Biochemist: How does this 93-residue minibinder sit on its target, an Imm33 domain-containing immunity protein from Burkholderiales?

Target: MSTLPRPDAPSPVLTGPGRCLATDKVVVDRQPVRFMYREAPMFAEDSGWRFLAGTESDEYMENPKHQRAHDLTVLASHDPSIVPHLEAPVGAAFQKPVKDGPFEDAGDWEADED

Starting binder: NYRPTLAQIMYTLGGGAGVKHWLKRLGRKGRKGRKLSKEEAEEMLKIVEKRQKSLKKFEKENKDDMDENTRLVVNYQKKQLERIKKMLQKLLQ

Here is the predicted structure of the unmutated complex.
């Protein structure tokens, strides 16, 4: 990446700027992120990251007021456990199968091969 | 040409709780090497169409009461639901 050619630059806290979507379960209700995935950017400054607590019902997700765009740094400050995974490419997904445990690659769900 | 993965579809349609519920309902694990069956694609298509209806209703009912963030999320969900719908319809041809 063009952001890495100077190793003497100040250490960044996070991988590059951008926005993400997260449910209010994560940001307002302060539940830990248990599911995160990255998709192709869909809006200006979109990193492609999406974050869920894992407690959202189908009905909860149907209400657009239950999701918000946030600076990615806000999510990282809220839940530092996401930080090691933020450089993963579009298509990546991670989950915490045990509450308060580590993220695991959700690659058990194989990507479409086509 | 970006295509949604099974994980992305499951997260988009049902969130974390929805993903677990959906897997349990099918009685099968979404383990390695798994592609959508036609039966699963049909079930997901029904969910997508229901979500598209619900979103249109929400947009109509909240036309004058949507802030910038809510409009961004509505537009995002409309685009994602349409992309997933097209992919599912293709699988069912």
């Amino acid at each position: 990446m063009s952001t890495l050619p100077r190793p003497d630059a100040p250490s960044p806290v996070l991988t590059g700027p951008g926005r993400c979507l997260a449910t209010d379960k994560v940001v307002v209700d302060r539940q830990p992120v248990r599911f995160m995935y990255r998709e192709a950017p869909m809006f200006a400054e979109d990193s492609g990251w999406r974050f869920l607590a894992g407690t959202e019902s189908d009905e909860y997700m149907e209400n657009p007021k239950h999701q918000r765009a946030h600076d990615l740094t806000v999510l990282a400050s809220h839940d530092p456990s996401i930080v090691p995974h933020l450089e993963a490419p579009v298509g990546a997904a991670f989950q915490k199968p045990v509450k308060d445990g580590p993220f695991e690659d959700a690659g058990d769900w194989e990507a479409d091969e086509d | 040409n970006y295509r949604p993965t099974l994980a992305q579809i499951m997260y988009t349609l049902g969130g974390g709780a929805g993903v677990k519920h959906w897997l349990k309902r099918l009685g099968r694990k979404g383990r390695k090497g798994r592609k959508l069956s036609k039966e699963e694609a049909e079930e997901m298509l029904k969910i997508v169409e229901k979500r598209q209806k619900s979103l249109k209703k929400f947009e109509k009912e909240n036309k004058d009461d949507m802030d910038e963030n809510t409009r961004l999320v509505v537009n995002y969900q409309k685009k994602q639901l349409e992309r997933i719908k097209k992919m599912l319809q293709k699988l069912l041809q």

Structural biologist: The structures and binding effects are computed, not measured, and may be mistaken. The binder's first helix lies against target F35, Y37 and W109. Its third and fourth helices cover much of the target's M61 to A69 stretch, and binder Y76 nestles among target L21, E39, M42 and R50.

Biochemist: What do the binder swaps W22->Y and R51->K do?

Structural biologist: Predicted affinity hardly moves, so the start remains the working design. Y22 gains a hydrogen bond to target D58. K51 trades arginine's bond to the target M61 backbone for a salt bridge with neighboring E62.

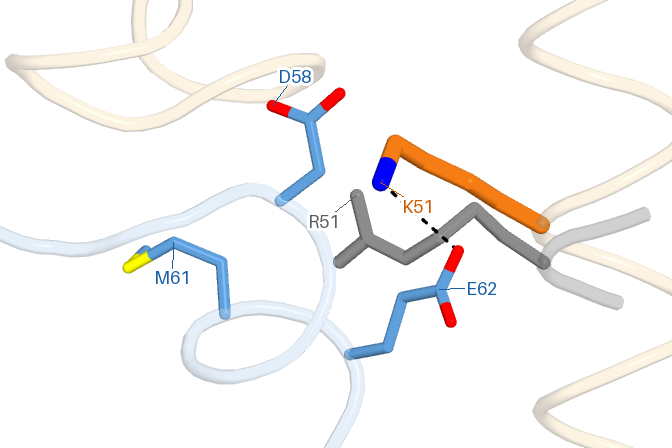
Binder R51->K beside target D58, M61 and E62, with the old side chain gray, the new orange and target residues blue. In every panel, a dashed line is a polar contact in that particular model; some don't hold up in repeat predictions, and the text doesn't count them.

Biochemist: And G15->Y, G30->R, K32->R and G33->N?

Structural biologist: The calculation is indifferent, so none stays. These loop residues gain contacts with target D58, D108 and E110, but the binder shifts and its L6 and M10 leave target W109, perhaps cancelling the gain.

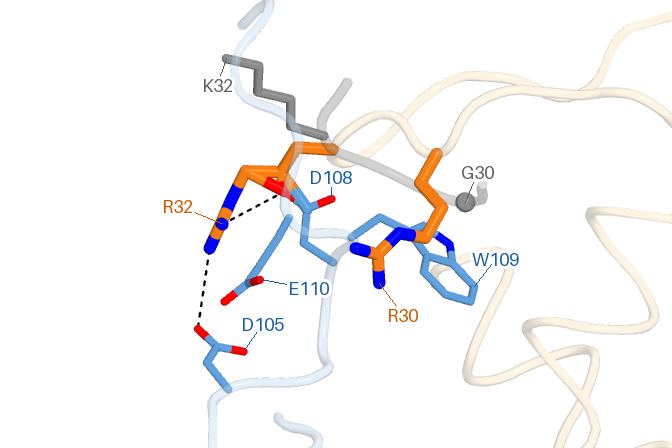
Binder K32->R and G30->R near target D108, W109 and E110.

Biochemist: What about T5->P, Q8->M, G16->A and R51->K?

Structural biologist: This round is favored by the calculation and becomes the working design. Where glycine made only glancing contact, A16 rests against target T55 and bonds backbone to backbone with E56. K51 bridges target D58 and E62. M8 keeps target Y37 but gives up the E39 hydrogen bond, and P5 leaves target A111. No swap can be credited alone.

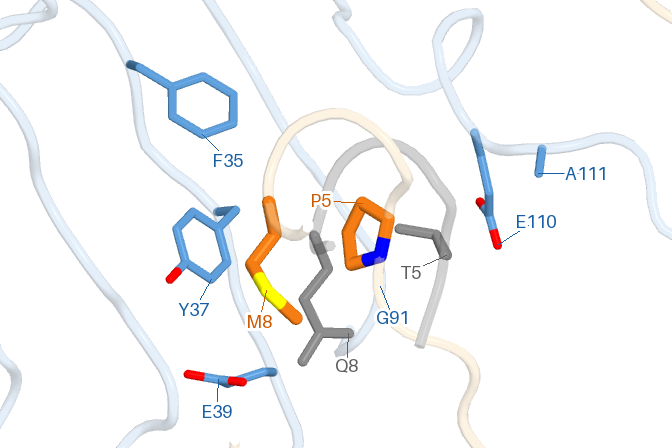
Binder Q8->M and T5->P with target Y37, E39, G91 and A111.

Biochemist: Next, R3->K, P5->F, L23->E and L72->F?

Structural biologist: They are expected to reduce affinity and are dropped. F5 reaches target G91 and F72 keeps leucine's partners, but E23 loses target W109, plausibly because a carboxylate suits that ring poorly. Binder Y11 also slips off target L52 and G54.

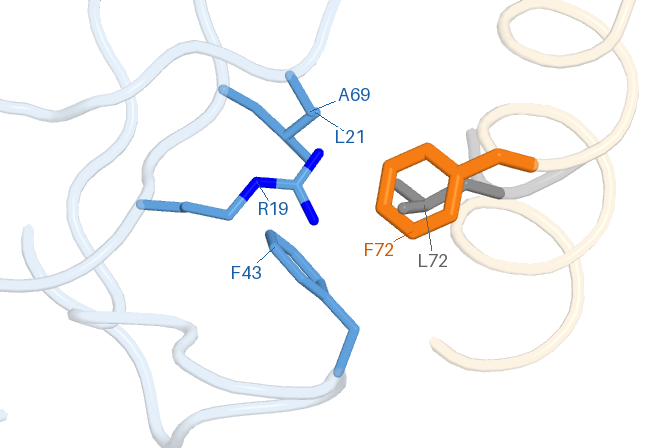
Binder L72->F beside target F43 and A69.

Biochemist: How do K51->E and V73->T fare?

Structural biologist: The calculation strongly disfavors them, so both go. E51 replaces two salt bridges with a negative charge beside target E62, and the binder shifts. Repulsion is a likely cause, though T73, which adds a bond to the target Q67 backbone, could contribute.

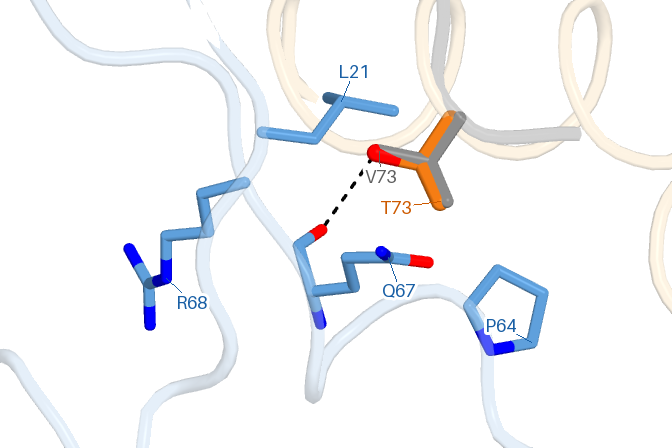
Binder V73->T near target P64 and Q67.

Biochemist: And V19->Q with F58->W?

Structural biologist: The pair is expected to enhance affinity and joins the working design. Q19 hydrogen-bonds to target Q95, where valine had no lasting partner. W58 lays a larger ring on the same target P64 and K65. Binder Y11 also gains hydrogen bonds to target G54 and E56, so some benefit may be indirect.

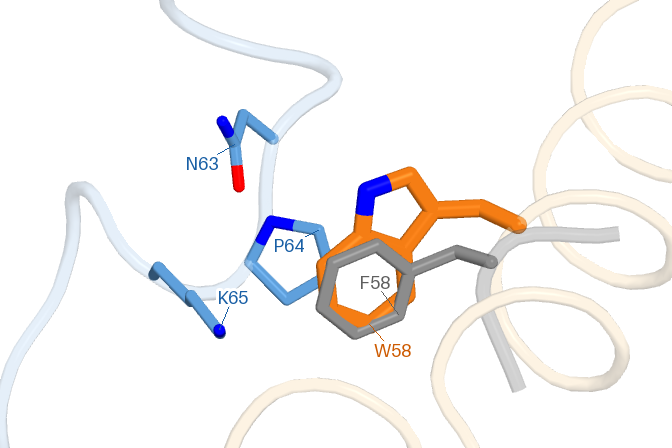
Binder F58->W beside target P64 and K65.

Biochemist: What follows from R3->K and M87->E?

Structural biologist: Predicted affinity falls, and neither is kept. Position 3 loses a faint contact with target E110, and 87 has no stable partner either way. The binder moves, but these contacts don't explain why.

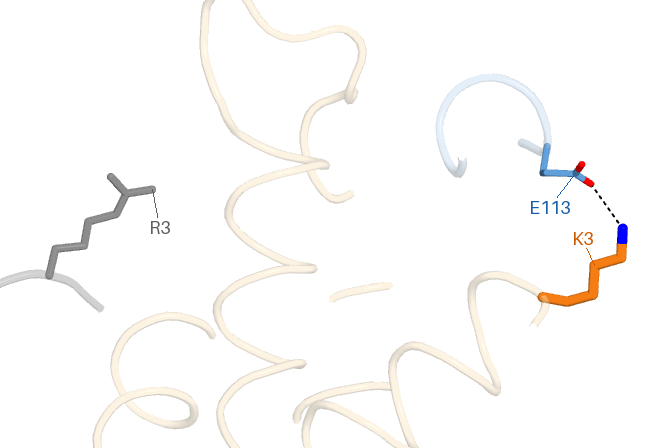
Binder R3->K near target E113, with the old binder overlaid on the new pose.

Biochemist: How about N69->G and K79->R?

Structural biologist: The calculation has no preference, so the working design stands. G69 gives up hydrogen bonds to the target Q67 and A69 backbone, suggesting they are dispensable. R79 holds target M42 as lysine does.

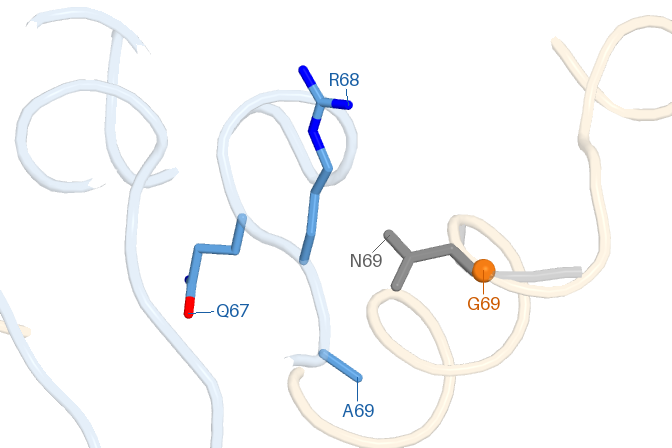
Binder N69->G beside target Q67, R68 and A69.

Biochemist: And G33->D with N69->H?

Structural biologist: Expected affinity stays level, and neither is adopted. H69 loses those same bonds while still touching target R68. D33 finds no regular partner, where glycine grazed target E110.

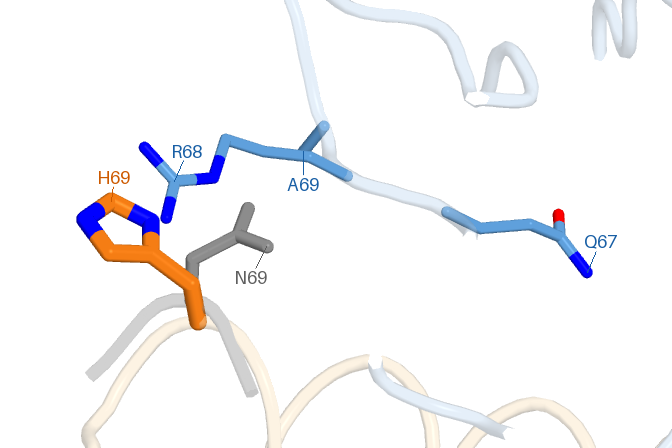
Binder N69->H with target Q67, R68 and A69.

Biochemist: What of Y2->H, L6->F, A16->S and D65->S?

Structural biologist: This round is disfavored by the calculation and set aside. H2 loses tyrosine's contacts with target E39, V90 and G91, and S65 loses the salt bridge to target K65. Those losses may outweigh S16's extra bond to the target E56 backbone. F6 retains target W109.

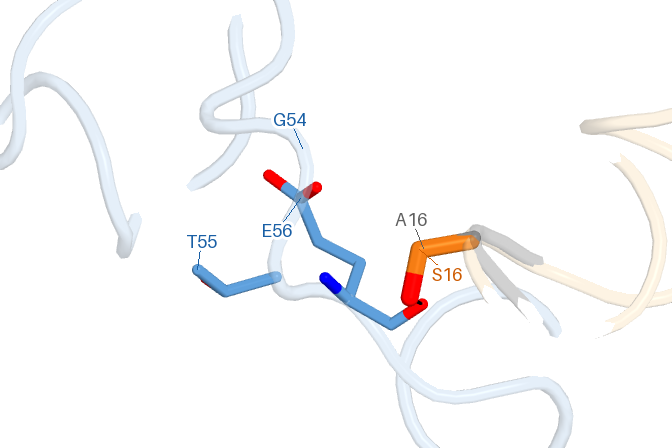
Binder A16->S near target G54, T55 and E56.

Biochemist: Then M8->I, Y11->F, L26->I and L36->A?

Structural biologist: They are expected to reduce affinity sharply and are discarded. Lacking the hydroxyl, F11 loses the hydrogen bonds to target G54 and E56, while I8 leaves target Y37 and the binder shifts. Positions 26 and 36 make no lasting contact, so I suspect the first helix.

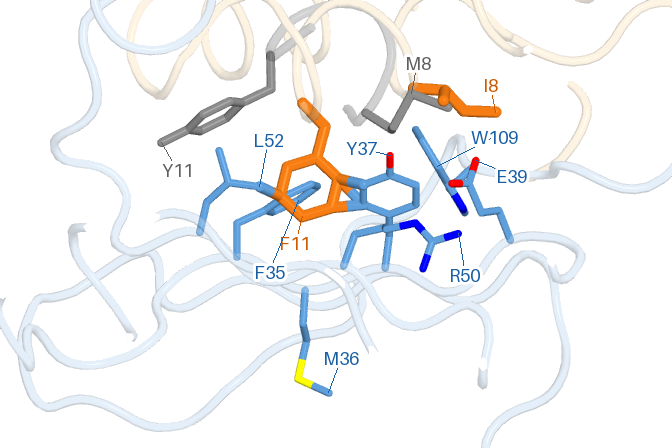
Binder Y11->F and M8->I among target F35, Y37, E39, R50 and L52.

Biochemist: What about G15->V, A16->T, K32->H and K35->R?

Structural biologist: The set is heavily disfavored by the calculation and dropped. T16 loses alanine's hold on target T55 and E56, perhaps because branched side chains at 15 and 16 crowd this turn. V15 and H32 only skim the target, and R35's new salt bridges to target D112 and D114 don't compensate.

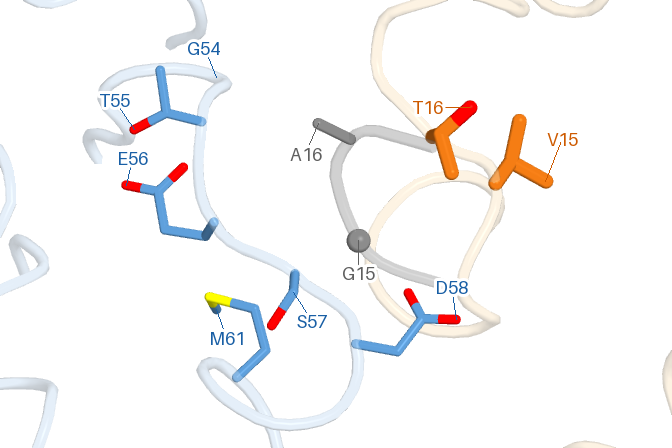
Binder A16->T and G15->V beside target T55, E56 and D58.

Biochemist: And A16->N with L36->M?

Structural biologist: A large drop in affinity is predicted, so neither stays. N16 keeps the backbone bond to target E56 but loses T55, and the binder repositions. M36, like leucine, has no stable contact, which again hints at limited room around 16.

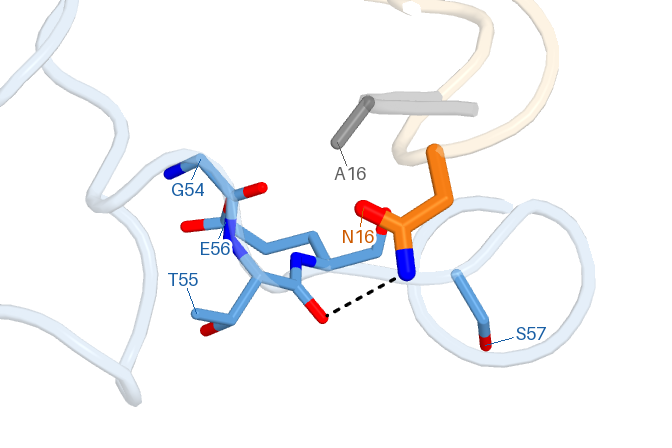
Binder A16->N near target T55 and E56.

Biochemist: How do R34->I, S37->T, E40->N and D65->K compare?

Structural biologist: They come out about even in the calculation and are left behind. Binder position 65 loses its salt bridge to target K65, possibly offset by I34's new backbone bond to target E110 and added packing around W109. Positions 37 and 40 remain unengaged.

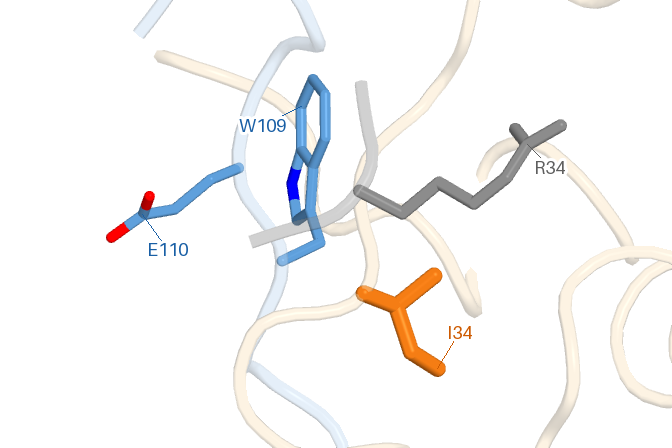
Binder R34->I beside target W109 and E110.

Biochemist: What happens with R3->L and Y76->F?

Structural biologist: Little change in affinity is expected, and the working design holds. F76 loses hydrogen bonds to target Y37, E39 and R50 but keeps the ring's packing, while L3 sits free. The ring may matter most, or binder Q80's new bond to target E39 may compensate.

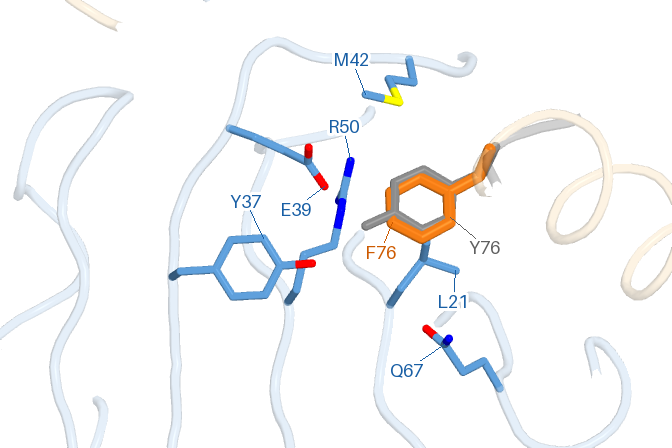
Binder Y76->F among target L21, Y37, E39, M42 and R50.

Biochemist: And A7->L, M10->E, L26->F and Q77->N?

Structural biologist: The calculation disfavors them, so they go. L7 adds target A93, but the shorter N77 loses the bond to the target M61 backbone and loosens from P64, a possible cause. Positions 10 and 26 lack firm target contacts, though they could affect the binder's fold.

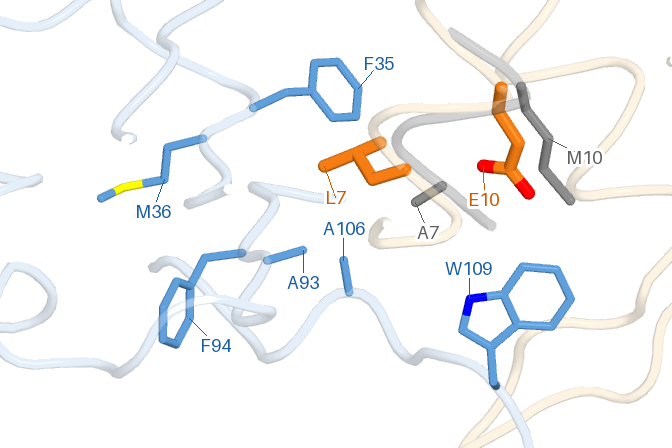
Binder A7->L and M10->E near target F35, A93 and W109.

Biochemist: What about R31->G, R34->I, V73->M and Q77->R?

Structural biologist: Predicted affinity is much the same, and none is taken up. M73 additionally reaches target L21, perhaps balancing R77's loss of the bond to target M61. G31 and I34 make little or no contact.

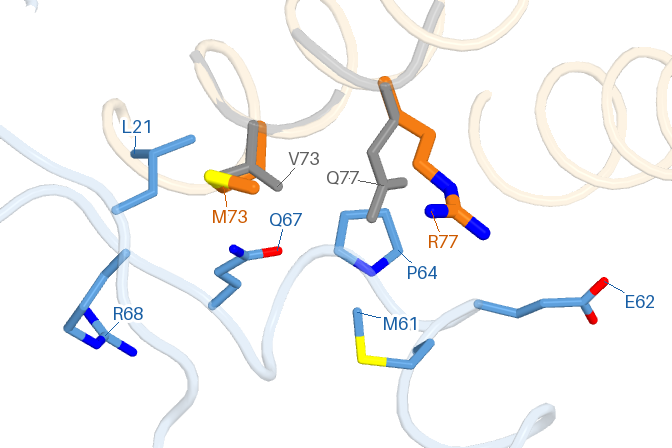
Binder V73->M and Q77->R with target L21, M61, P64 and Q67.

Biochemist: Which design comes out best overall?

Structural biologist: The one carrying T5->P, Q8->M, G16->A, V19->Q, R51->K and F58->W. The calculation favors it greatly over the start, and its interface is confidently predicted.

Its sequence: NYRPPLAMIMYTLGGAAGQKHWLKRLGRKGRKGRKLSKEEAEEMLKIVEKKQKSLKKWEKENKDDMDENTRLVVNYQKKQLERIKKMLQKLLQ

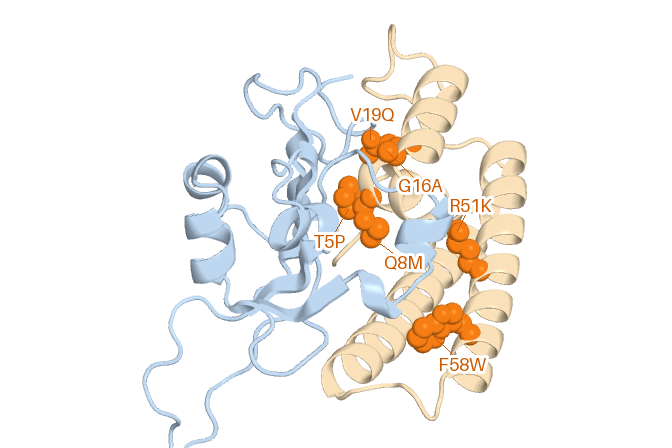
The whole final complex, with the target pale blue, the binder pale orange and side chains differing from the start as orange spheres.

Biochemist: So what does this target want from a binder?

Structural biologist: Because the swaps come in groups, each preference is an inference. The predictions favor tyrosine at binder 11, packing against target F35 and L52 while bonding to G54 and E56, with binder M8 on target Y37 and Y2 on target V90. They favor a small alanine at 16 against target T55, and a positive residue at 51 facing target D58 and E62. Binder Q19 supplies a hydrogen bond to target Q95, and aromatic rings at 58 and 76 cover the patches around target P64 and M42.

The predictions tolerate losing the hydrogen bonds of binder N69 or Y76, and show no net reward for extra salt bridges to the target's acidic tail. They argue against a negative charge at binder 51, threonine or asparagine at 16, and removing the hydroxyl at 11.